# Substitutions in a nanobody directed at cobalt-precorrin-6A reductase

The target was cobalt-precorrin-6A reductase, an enzyme of vitamin B12 biosynthesis.

Target sequence: MHVLILGGTTEARVLAGLLHPRTRVTSSLAGRVATPRLPAGEVRIGGFGGAEGLAEWVREHAVDAVIDATHPFAERISFNAARAAATAHVPLLALRRPGWVPGDGDDWRDVGSLEEAAAALDGLGERVFLTTGRMGLAAFAGRPERFLVRSVDAPEAPMPAHTEVLLDRGPFTLDGERDLLARHRIDVLVTKDSGGAATAPKLTAAREAGIPVVVVRRPPVPEGVPTATTPDRAAEWAAERAAERARQP

Starting nanobody (VHH): QVQLQESGGGLVQAGGSLRLSCAASGTTFGIDAMGWYRQAPGKERELVASIDRGGSTDYADSVKGRFTISRDNAKNTVYLQMNSLKPEDTAVYYCAVSRTTSEDGGSYIVYWGQGTQVTVSS

Predicted complex (target, then binder):
Amino acid sequence: MHVLILGGTTEARVLAGLLHPRTRVTSSLAGRVATPRLPAGEVRIGGFGGAEGLAEWVREHAVDAVIDATHPFAERISFNAARAAATAHVPLLALRRPGWVPGDGDDWRDVGSLEEAAAALDGLGERVFLTTGRMGLAAFAGRPERFLVRSVDAPEAPMPAHTEVLLDRGPFTLDGERDLLARHRIDVLVTKDSGGAATAPKLTAAREAGIPVVVVRRPPVPEGVPTATTPDRAAEWAAERAAERARQP
Amino acid sequence: QVQLQESGGGLVQAGGSLRLSCAASGTTFGIDAMGWYRQAPGKERELVASIDRGGSTDYADSVKGRFTISRDNAKNTVYLQMNSLKPEDTAVYYCAVSRTTSEDGGSYIVYWGQGTQVTVSS
Repeated sequence: MHVLILGGTTEARVLAGLLHPRTRVTSSLAGRVATPRLPAGEVRIGGFGGAEGLAEWVREHAVDAVIDATHPFAERISFNAARAAATAHVPLLALRRPGWVPGDGDDWRDVGSLEEAAAALDGLGERVFLTTGRMGLAAFAGRPERFLVRSVDAPEAPMPAHTEVLLDRGPFTLDGERDLLARHRIDVLVTKDSGGAATAPKLTAAREAGIPVVVVRRPPVPEGVPTATTPDRAAEWAAERAAERARQP
Repeated sequence: QVQLQESGGGLVQAGGSLRLSCAASGTTFGIDAMGWYRQAPGKERELVASIDRGGSTDYADSVKGRFTISRDNAKNTVYLQMNSLKPEDTAVYYCAVSRTTSEDGGSYIVYWGQGTQVTVSS
């Protein structure tokens, strides 16, 4: 059995390790998504050329199942994967870590896009902490507020007129986030719903400081695609596909 | 832009040893993971060994007990000590390093070396 993992996340790397070597696994490292760790098994490099190229690659390499373990905001590759899997007649699973859930004391404003996040700033605050990554700052470019933009790499123009950039890859600690919010006098936080523990400290710091948080919702998983929230469940799903395939002559 | 300088490949008799090294430069941030992939003719590039910033390692089953990966974080350099080499280890070995490009760890870049040939004669 050959499984193609559309990688880019810690979950994808863990999944590759759970499957390899008993299951032949190829991790796609194309594009802008992946975990900082290197996956076990085979890798391929480069784009597929859209849904059609992905379907062709699946056929040429005798892929038996596809697992979309890309970042939850990687909408285009997830859409292409759904189309390719349908065209190539192979099963597809989406592996997505759970989103964040608000608790007592959180002041969250859920929005559906970066453009909606920019509009939601009206009346919320004047000193905005953007943690949405290097892309998409154009949505905020017309805003008059003062922006602190944190990203690993330099963000793309256009940007708001009053922007300070902080290049930082972490690790992010609660104390570090508390100090940052206080030092910059942040009164609004903007984030994507990435989930997980690595960047959750900013949310705890915002709660403690009484700072409203604008949270950009994830794009939906493509229609008809089943979802798993853990690498273990995704590995079980792959084993179920292998058992079904073995019962077919 | 990250640049990788590989060394240590070559021709060796079965049972022999080689030590590969790869130095990464061109970034002010630390490298998250470093490792080696290999590609034999007609095959896909596959993981041989990897090591993260904290020193945790992964190995392909085919090399466990024979190969040892290590890194020097101060020099951004990864090493692969290859002992008890077999003709099946013959391949082009590619240095790979990764670093995250998003604060949530959801995206990263992998940089690849040009590859070094390892040939194990019987």

The site included a loop and strand spanning target Val33 to Ile45, met by the nanobody's framework and its three binding loops (CDR1 to CDR3). These loops also reached a charged region containing target Arg150, Asp153, Arg169 and Lys202. Numbering is sequential along each chain, and all substitutions were in the binder. All structures and effects on binding were predicted computationally, not measured in a laboratory.

## Round 1: Arg99Asn

Arg99 in CDR3 formed a salt bridge with target Asp153. Asparagine here was predicted to be deleterious. The variant could not be placed reliably, possibly because a short, neutral amide cannot replace that charge pair.

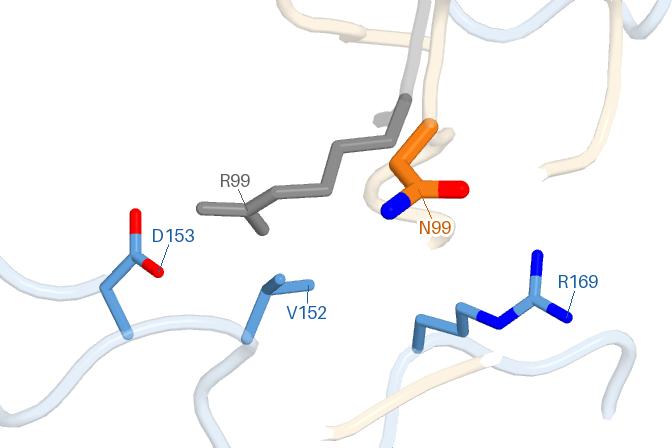
Arg99Asn, with the old side chain gray, the new one orange, and target Val152, Asp153 and Arg169 blue. Dashes in these pictures mark polar contacts in a single prediction; the description keeps to bonds found in a majority of the models.

## Round 2: Phe29Ser

Phe29 in CDR1 rested against target Leu167 and Arg169. The serine variant was a poorer predicted binder, with an uncertain binding mode. Small, polar serine probably could not supply the ring's packing surface.

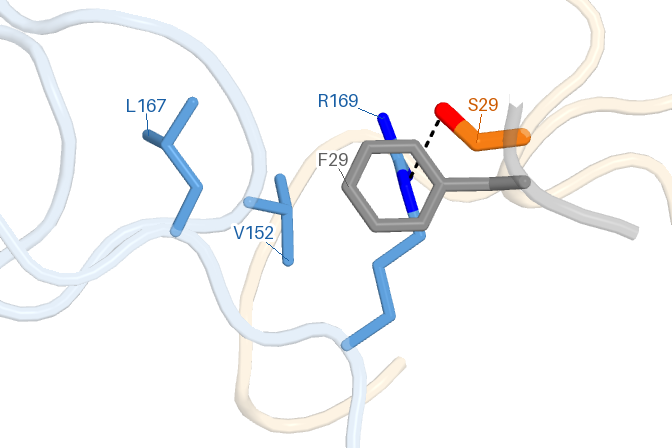
Phe29Ser beside target Val152, Leu167 and Arg169.

## Round 3: Ala96Val and Glu103Tyr

In CDR3, Ala96 grazed target Leu38, while Glu103 contacted target Thr131, Phe172 and Thr199 and formed salt bridges with Arg150 and Lys202. The pair ranked far higher and became the running best.

The nanobody shifted, and Tyr103 lay against target Leu130, Thr131 and Arg150, hydrogen bonding with Arg150 and the Thr132 backbone. Binder Val110 gained a backbone hydrogen bond with target Gly31, while binder Asp32 lost its salt bridge to target Arg169. Val96 still only grazed target Leu38. The rearranged interface may explain the gain, but neither substitution was tested alone.

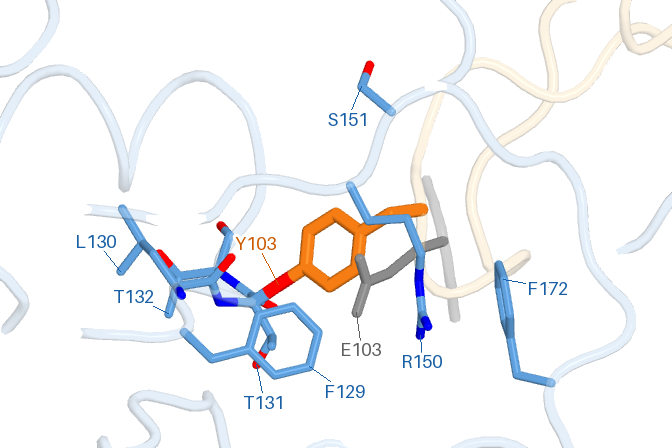
Glu103Tyr near target Leu130, Thr131, Thr132 and Arg150, with the old binder superimposed on the new pose.

## Round 4: Ile51Trp and Gly106Phe

Ile51 in CDR2 had marginal contact with target Arg37, as did Gly106 in CDR3 with target Val33 and Ala34. The combination was computed to be strongly unfavorable, and no dependable complex emerged. Either bulky ring may have distorted its loop.

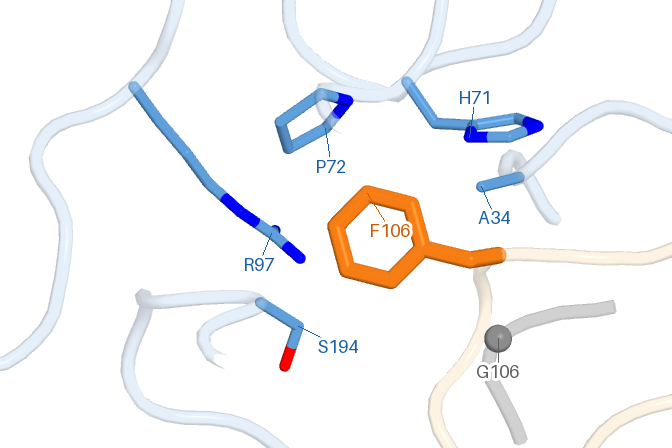
Gly106Phe with target Ala34, His71 and Pro72.

## Round 5: Asp32Glu and Tyr108Gly

Asp32 in CDR1 touched target Pro36. Tyr108 in CDR3 lay along target Val33 to Pro36, sharing a backbone hydrogen bond with Val33. The predicted effect was positive, and both substitutions were carried forward.

Glu32 kept its contact, while Gly108 retained only the backbone bond. Binder Ala33 and Ser50 gained packing against target Leu38, although binder Ser98 lost its contacts with target Pro36. Removing the ring may have let the surfaces settle differently, but its contribution was not isolated.

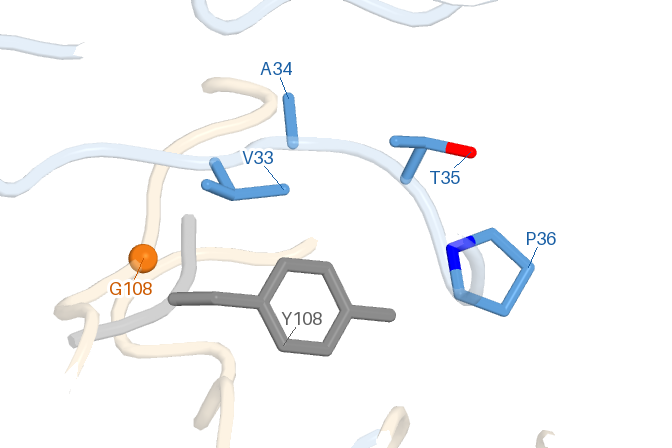
Tyr108Gly alongside target Val33, Ala34, Thr35 and Pro36.

## Round 6: Asp52Phe

Asp52 in CDR2 brushed target Pro36 and Arg37. The phenylalanine variant ranked lower than the running best. Its ring packed against target Arg37 while binder Ala33 lost that contact, suggesting that it displaced useful packing.

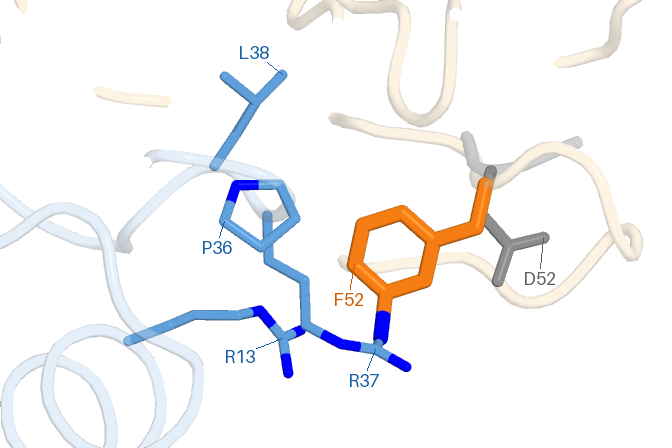
Asp52Phe near target Pro36, Arg37 and Leu38.

## Round 7: Gly108Arg

Gly108 held target Val33 through a backbone hydrogen bond. Arginine made a much poorer predicted binder, with no well-defined placement. Since tyrosine had been accommodated here, positive charge near target Arg32 was a likelier cause than size alone.

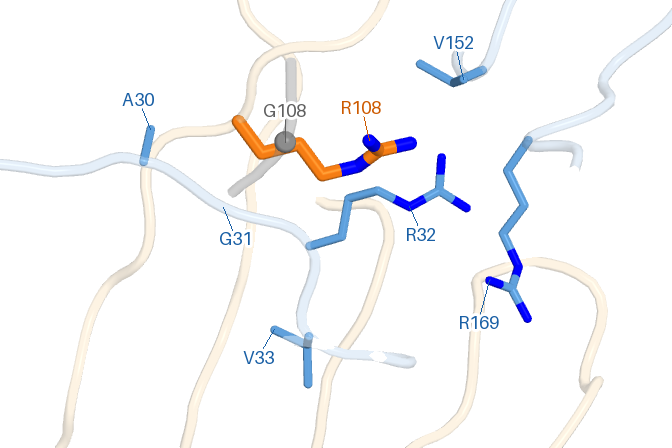
Gly108Arg with target Gly31, Arg32 and Val33.

## Round 8: Arg53Val and Thr101Val

Arg53 in CDR2 lay against target Arg169 despite their like charges, and Thr101 in CDR3 skimmed target Arg134, Val152 and Asp153. Together the substitutions were predicted to be deleterious. Val53 had no persistent partner, and Val101 made only light contacts. Lost packing or the missing threonine hydroxyl may have outweighed any relief of repulsion.

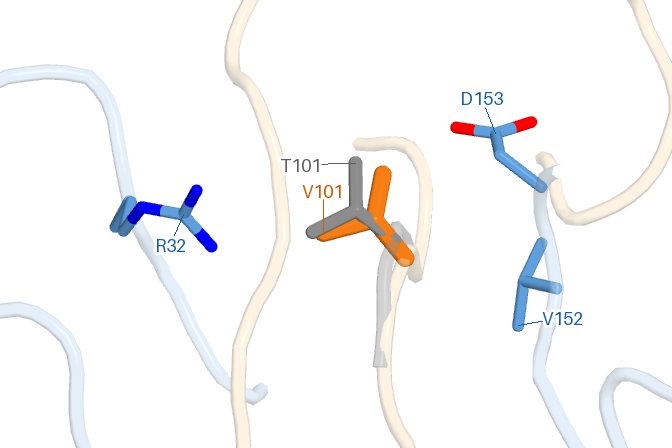
Thr101Val near target Arg32, Val152 and Asp153.

## Round 9: Thr100Phe and Thr101Arg

Both CDR3 threonines lightly touched target Val152, with Thr101 also reaching target Arg134 and Asp153. The predicted effect was strongly negative. Phe100 met target Pro36, but Arg101 sat near target Arg32 and Arg134, and binder Ala33 lost its packing with target Arg37 and Leu38. Repulsion and displacement plausibly both contributed.

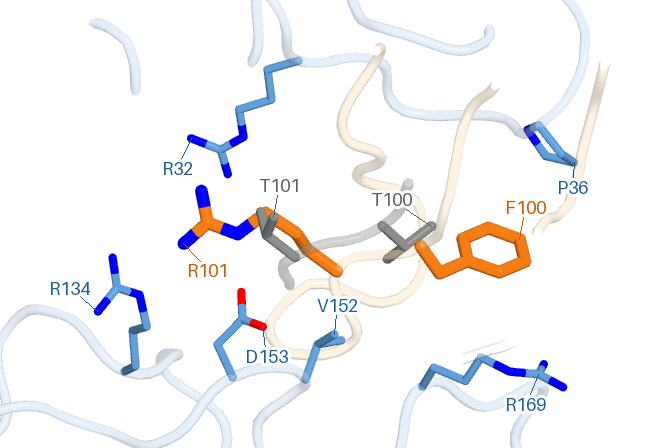
Thr100Phe and Thr101Arg with target Arg32, Pro36 and Arg134.

## Round 10: Ser50Asn and Asp104Gln

Ser50 in CDR2 contacted target Leu38. Asp104 in CDR3 by now touched target Thr131 and formed salt bridges with Arg150 and Lys202. This pair was computed to be unfavorable.

Asn50 hydrogen bonded to the target Leu38 backbone, and the Gln104 backbone to target Ser194. These bonds apparently did not compensate for the lost salt bridges.

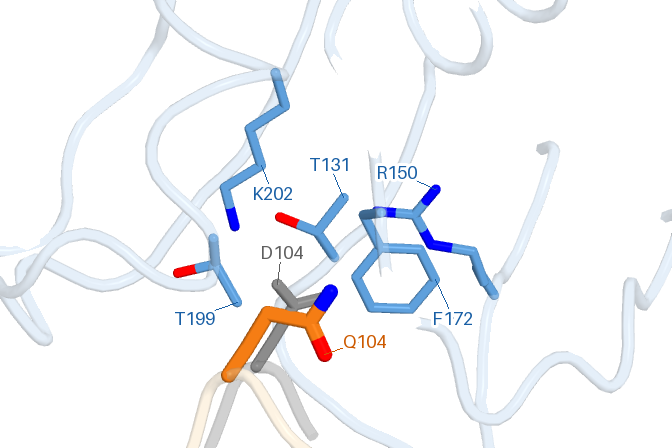
Asp104Gln among target Thr131, Arg150, Thr199 and Lys202.

## Round 11: Asp52Asn and Asp104Ile

Asp52 bordered target Pro36 and Arg37, while Asp104 paired with target Arg150 and Lys202. Replacing both gave a variant that ranked far lower and could not be positioned with confidence. Removing acidic groups beside basic target residues was a plausible cause.

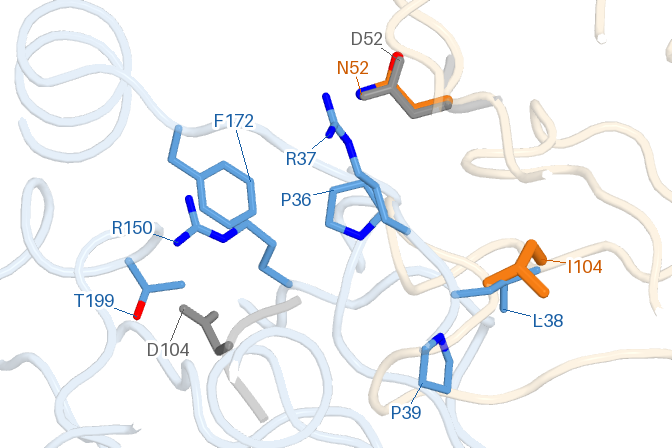
Asp52Asn and Asp104Ile overlaid on the earlier pose, with target Pro36, Arg37, Arg150 and Phe172.

## Round 12: Gly30Thr and Asp58Gly

Gly30 in CDR1 scarcely reached target Val152 and Arg169, and Asp58 in CDR2 formed a salt bridge with target Arg37. The change was predicted to be highly deleterious, leaving the complex unresolved. Loss of the bridge or of glycine's flexibility at position 30 could have been responsible.

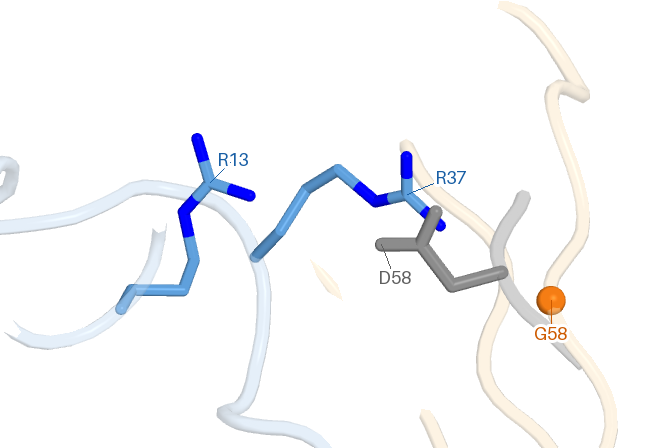
Asp58Gly with target Arg13 and Arg37.

## Round 13: Gly105Ala

Gly105 in CDR3 made faint contact with target His71. The alanine variant was a better predicted binder and became the running best. Its backbone hydrogen bonded to that histidine, although binder Asp104 now approached the like-charged target Glu177. The methyl group may have restricted the loop to a shape suited to the new bond.

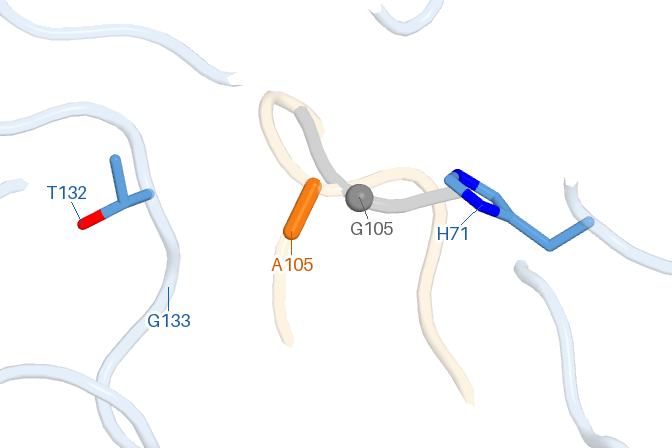
Gly105Ala beside target His71, Thr132 and Gly133.

## Round 14: Tyr103Gln and Ala105His

Tyr103 at this stage rested on target Gly170, Pro171 and Phe172, and Ala105 bonded to target His71. The pair was predicted to be neutral and was not retained. Gln103 kept only target Phe172, whereas His105 preserved the backbone bond and added packing with target Phe73 and Lys192. Gains and losses may have cancelled.

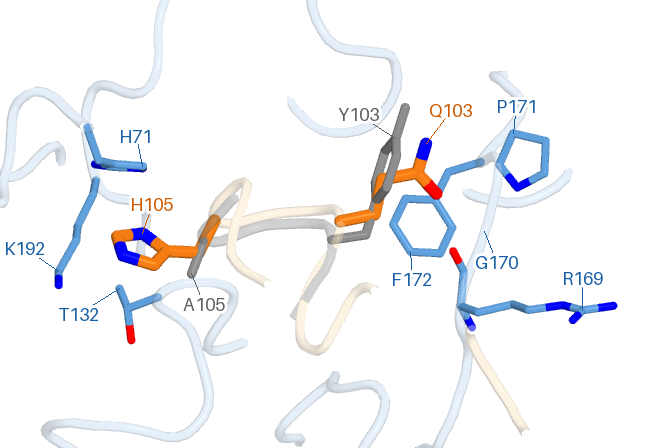
Tyr103Gln and Ala105His with target His71, Pro171, Phe172 and Lys192.

## Round 15: Arg53Ile and Ile109Leu

Arg53 adjoined target Arg169, and Ile109 in CDR3 grazed target Arg32. The variant ranked about level with the running best, which was kept. Ile53 only brushed target Arg169, and Leu109 target Val33. Reduced repulsion perhaps balanced reduced packing.

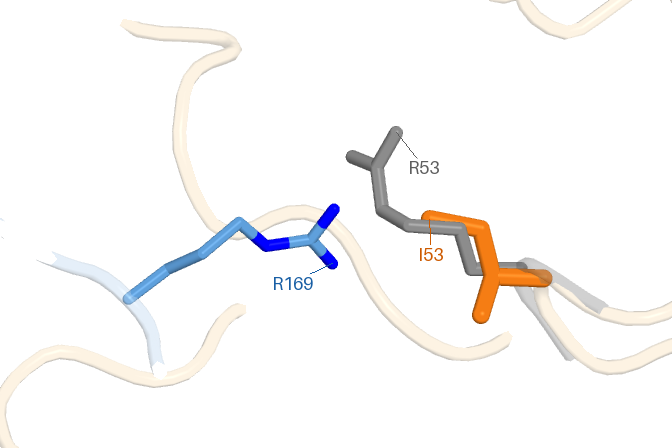
Arg53Ile beside target Arg169.

## Round 16: Phe29Arg and Asp104Phe

Phe29 lay against target Val152, Asp168 and Arg169, while Asp104 bridged target Arg150 and Lys202. The result was a far poorer predicted binder without a trustworthy placement. Both changes were probably mismatched to their basic surroundings, one adding positive charge and the other removing negative charge.

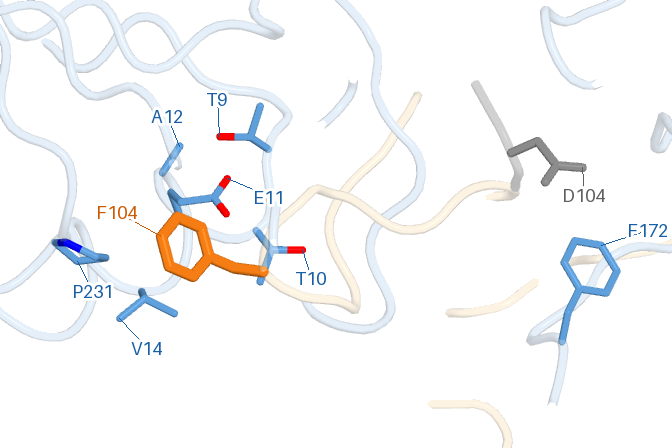
Asp104Phe overlaid on the earlier pose, with target Thr9, Thr10, Glu11 and Phe172.

## Round 17: Thr27Ile and Gly35Ala

In CDR1, Thr27 made slight contact with target Asp153, and Gly35 with target Leu38. The substitutions were computed to be very unfavorable. Neither new residue engaged the target consistently. Binder Ser50 lost its packing with target Leu38, and binder Thr101 its backbone bond with target Val152. The substituted residues' own contacts did not explain so large an effect.

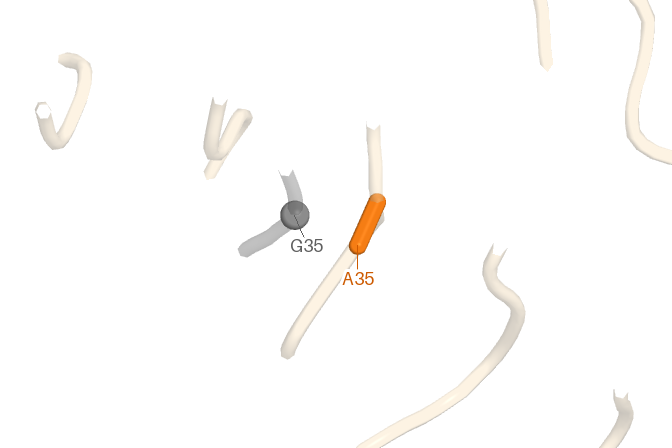
Gly35Ala, with no target residue near enough to draw.

## The final design

The best design came from round 13 and carried Asp32Glu, Ala96Val, Glu103Tyr, Gly105Ala and Tyr108Gly. It was a far better predicted binder than the start, with a confidently modelled interface.

Final sequence: QVQLQESGGGLVQAGGSLRLSCAASGTTFGIEAMGWYRQAPGKERELVASIDRGGSTDYADSVKGRFTISRDNAKNTVYLQMNSLKPEDTAVYYCVVSRTTSYDAGSGIVYWGQGTQVTVSS

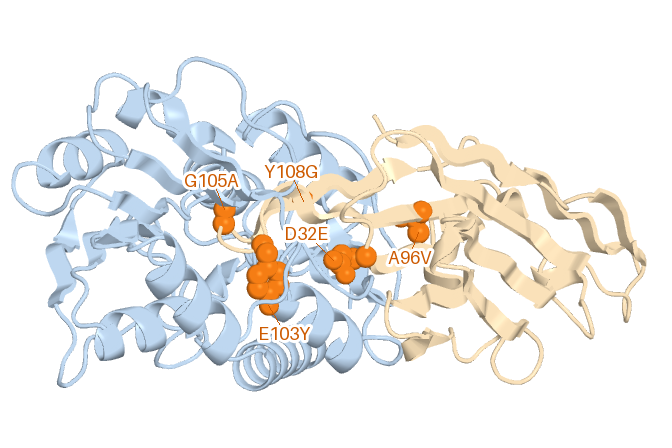
The final complex, with the target pale blue, the binder pale orange and the substituted side chains as orange spheres.

## What the predictions favored

Along target Leu38 to Ile45, the interface rested on binder Tyr37, Leu47 and Trp112 and on backbone bonds from Arg45 and Leu47, none of which was varied. Compact residues at binder positions 33, 50 and 96 surrounded target Leu38.

Elsewhere, the predictions favored complementary charges: binder Asp58 with target Arg37, Arg99 with target Asp153, and Asp104 with target Arg150 and Lys202. Of these, only Arg99 was tested alone. They also favored phenylalanine at 29, alanine over glycine at 105 and, within paired substitutions, tyrosine at 103 and glycine at 108, although Gln103 with His105 served comparably.

The predictions argued against removing those salt bridges, introducing arginine at 29, 101 or 108 near the target's own arginines, and adding aromatic bulk at the lightly contacting positions 51, 52, 100 and 106, though much of this evidence came from pairs.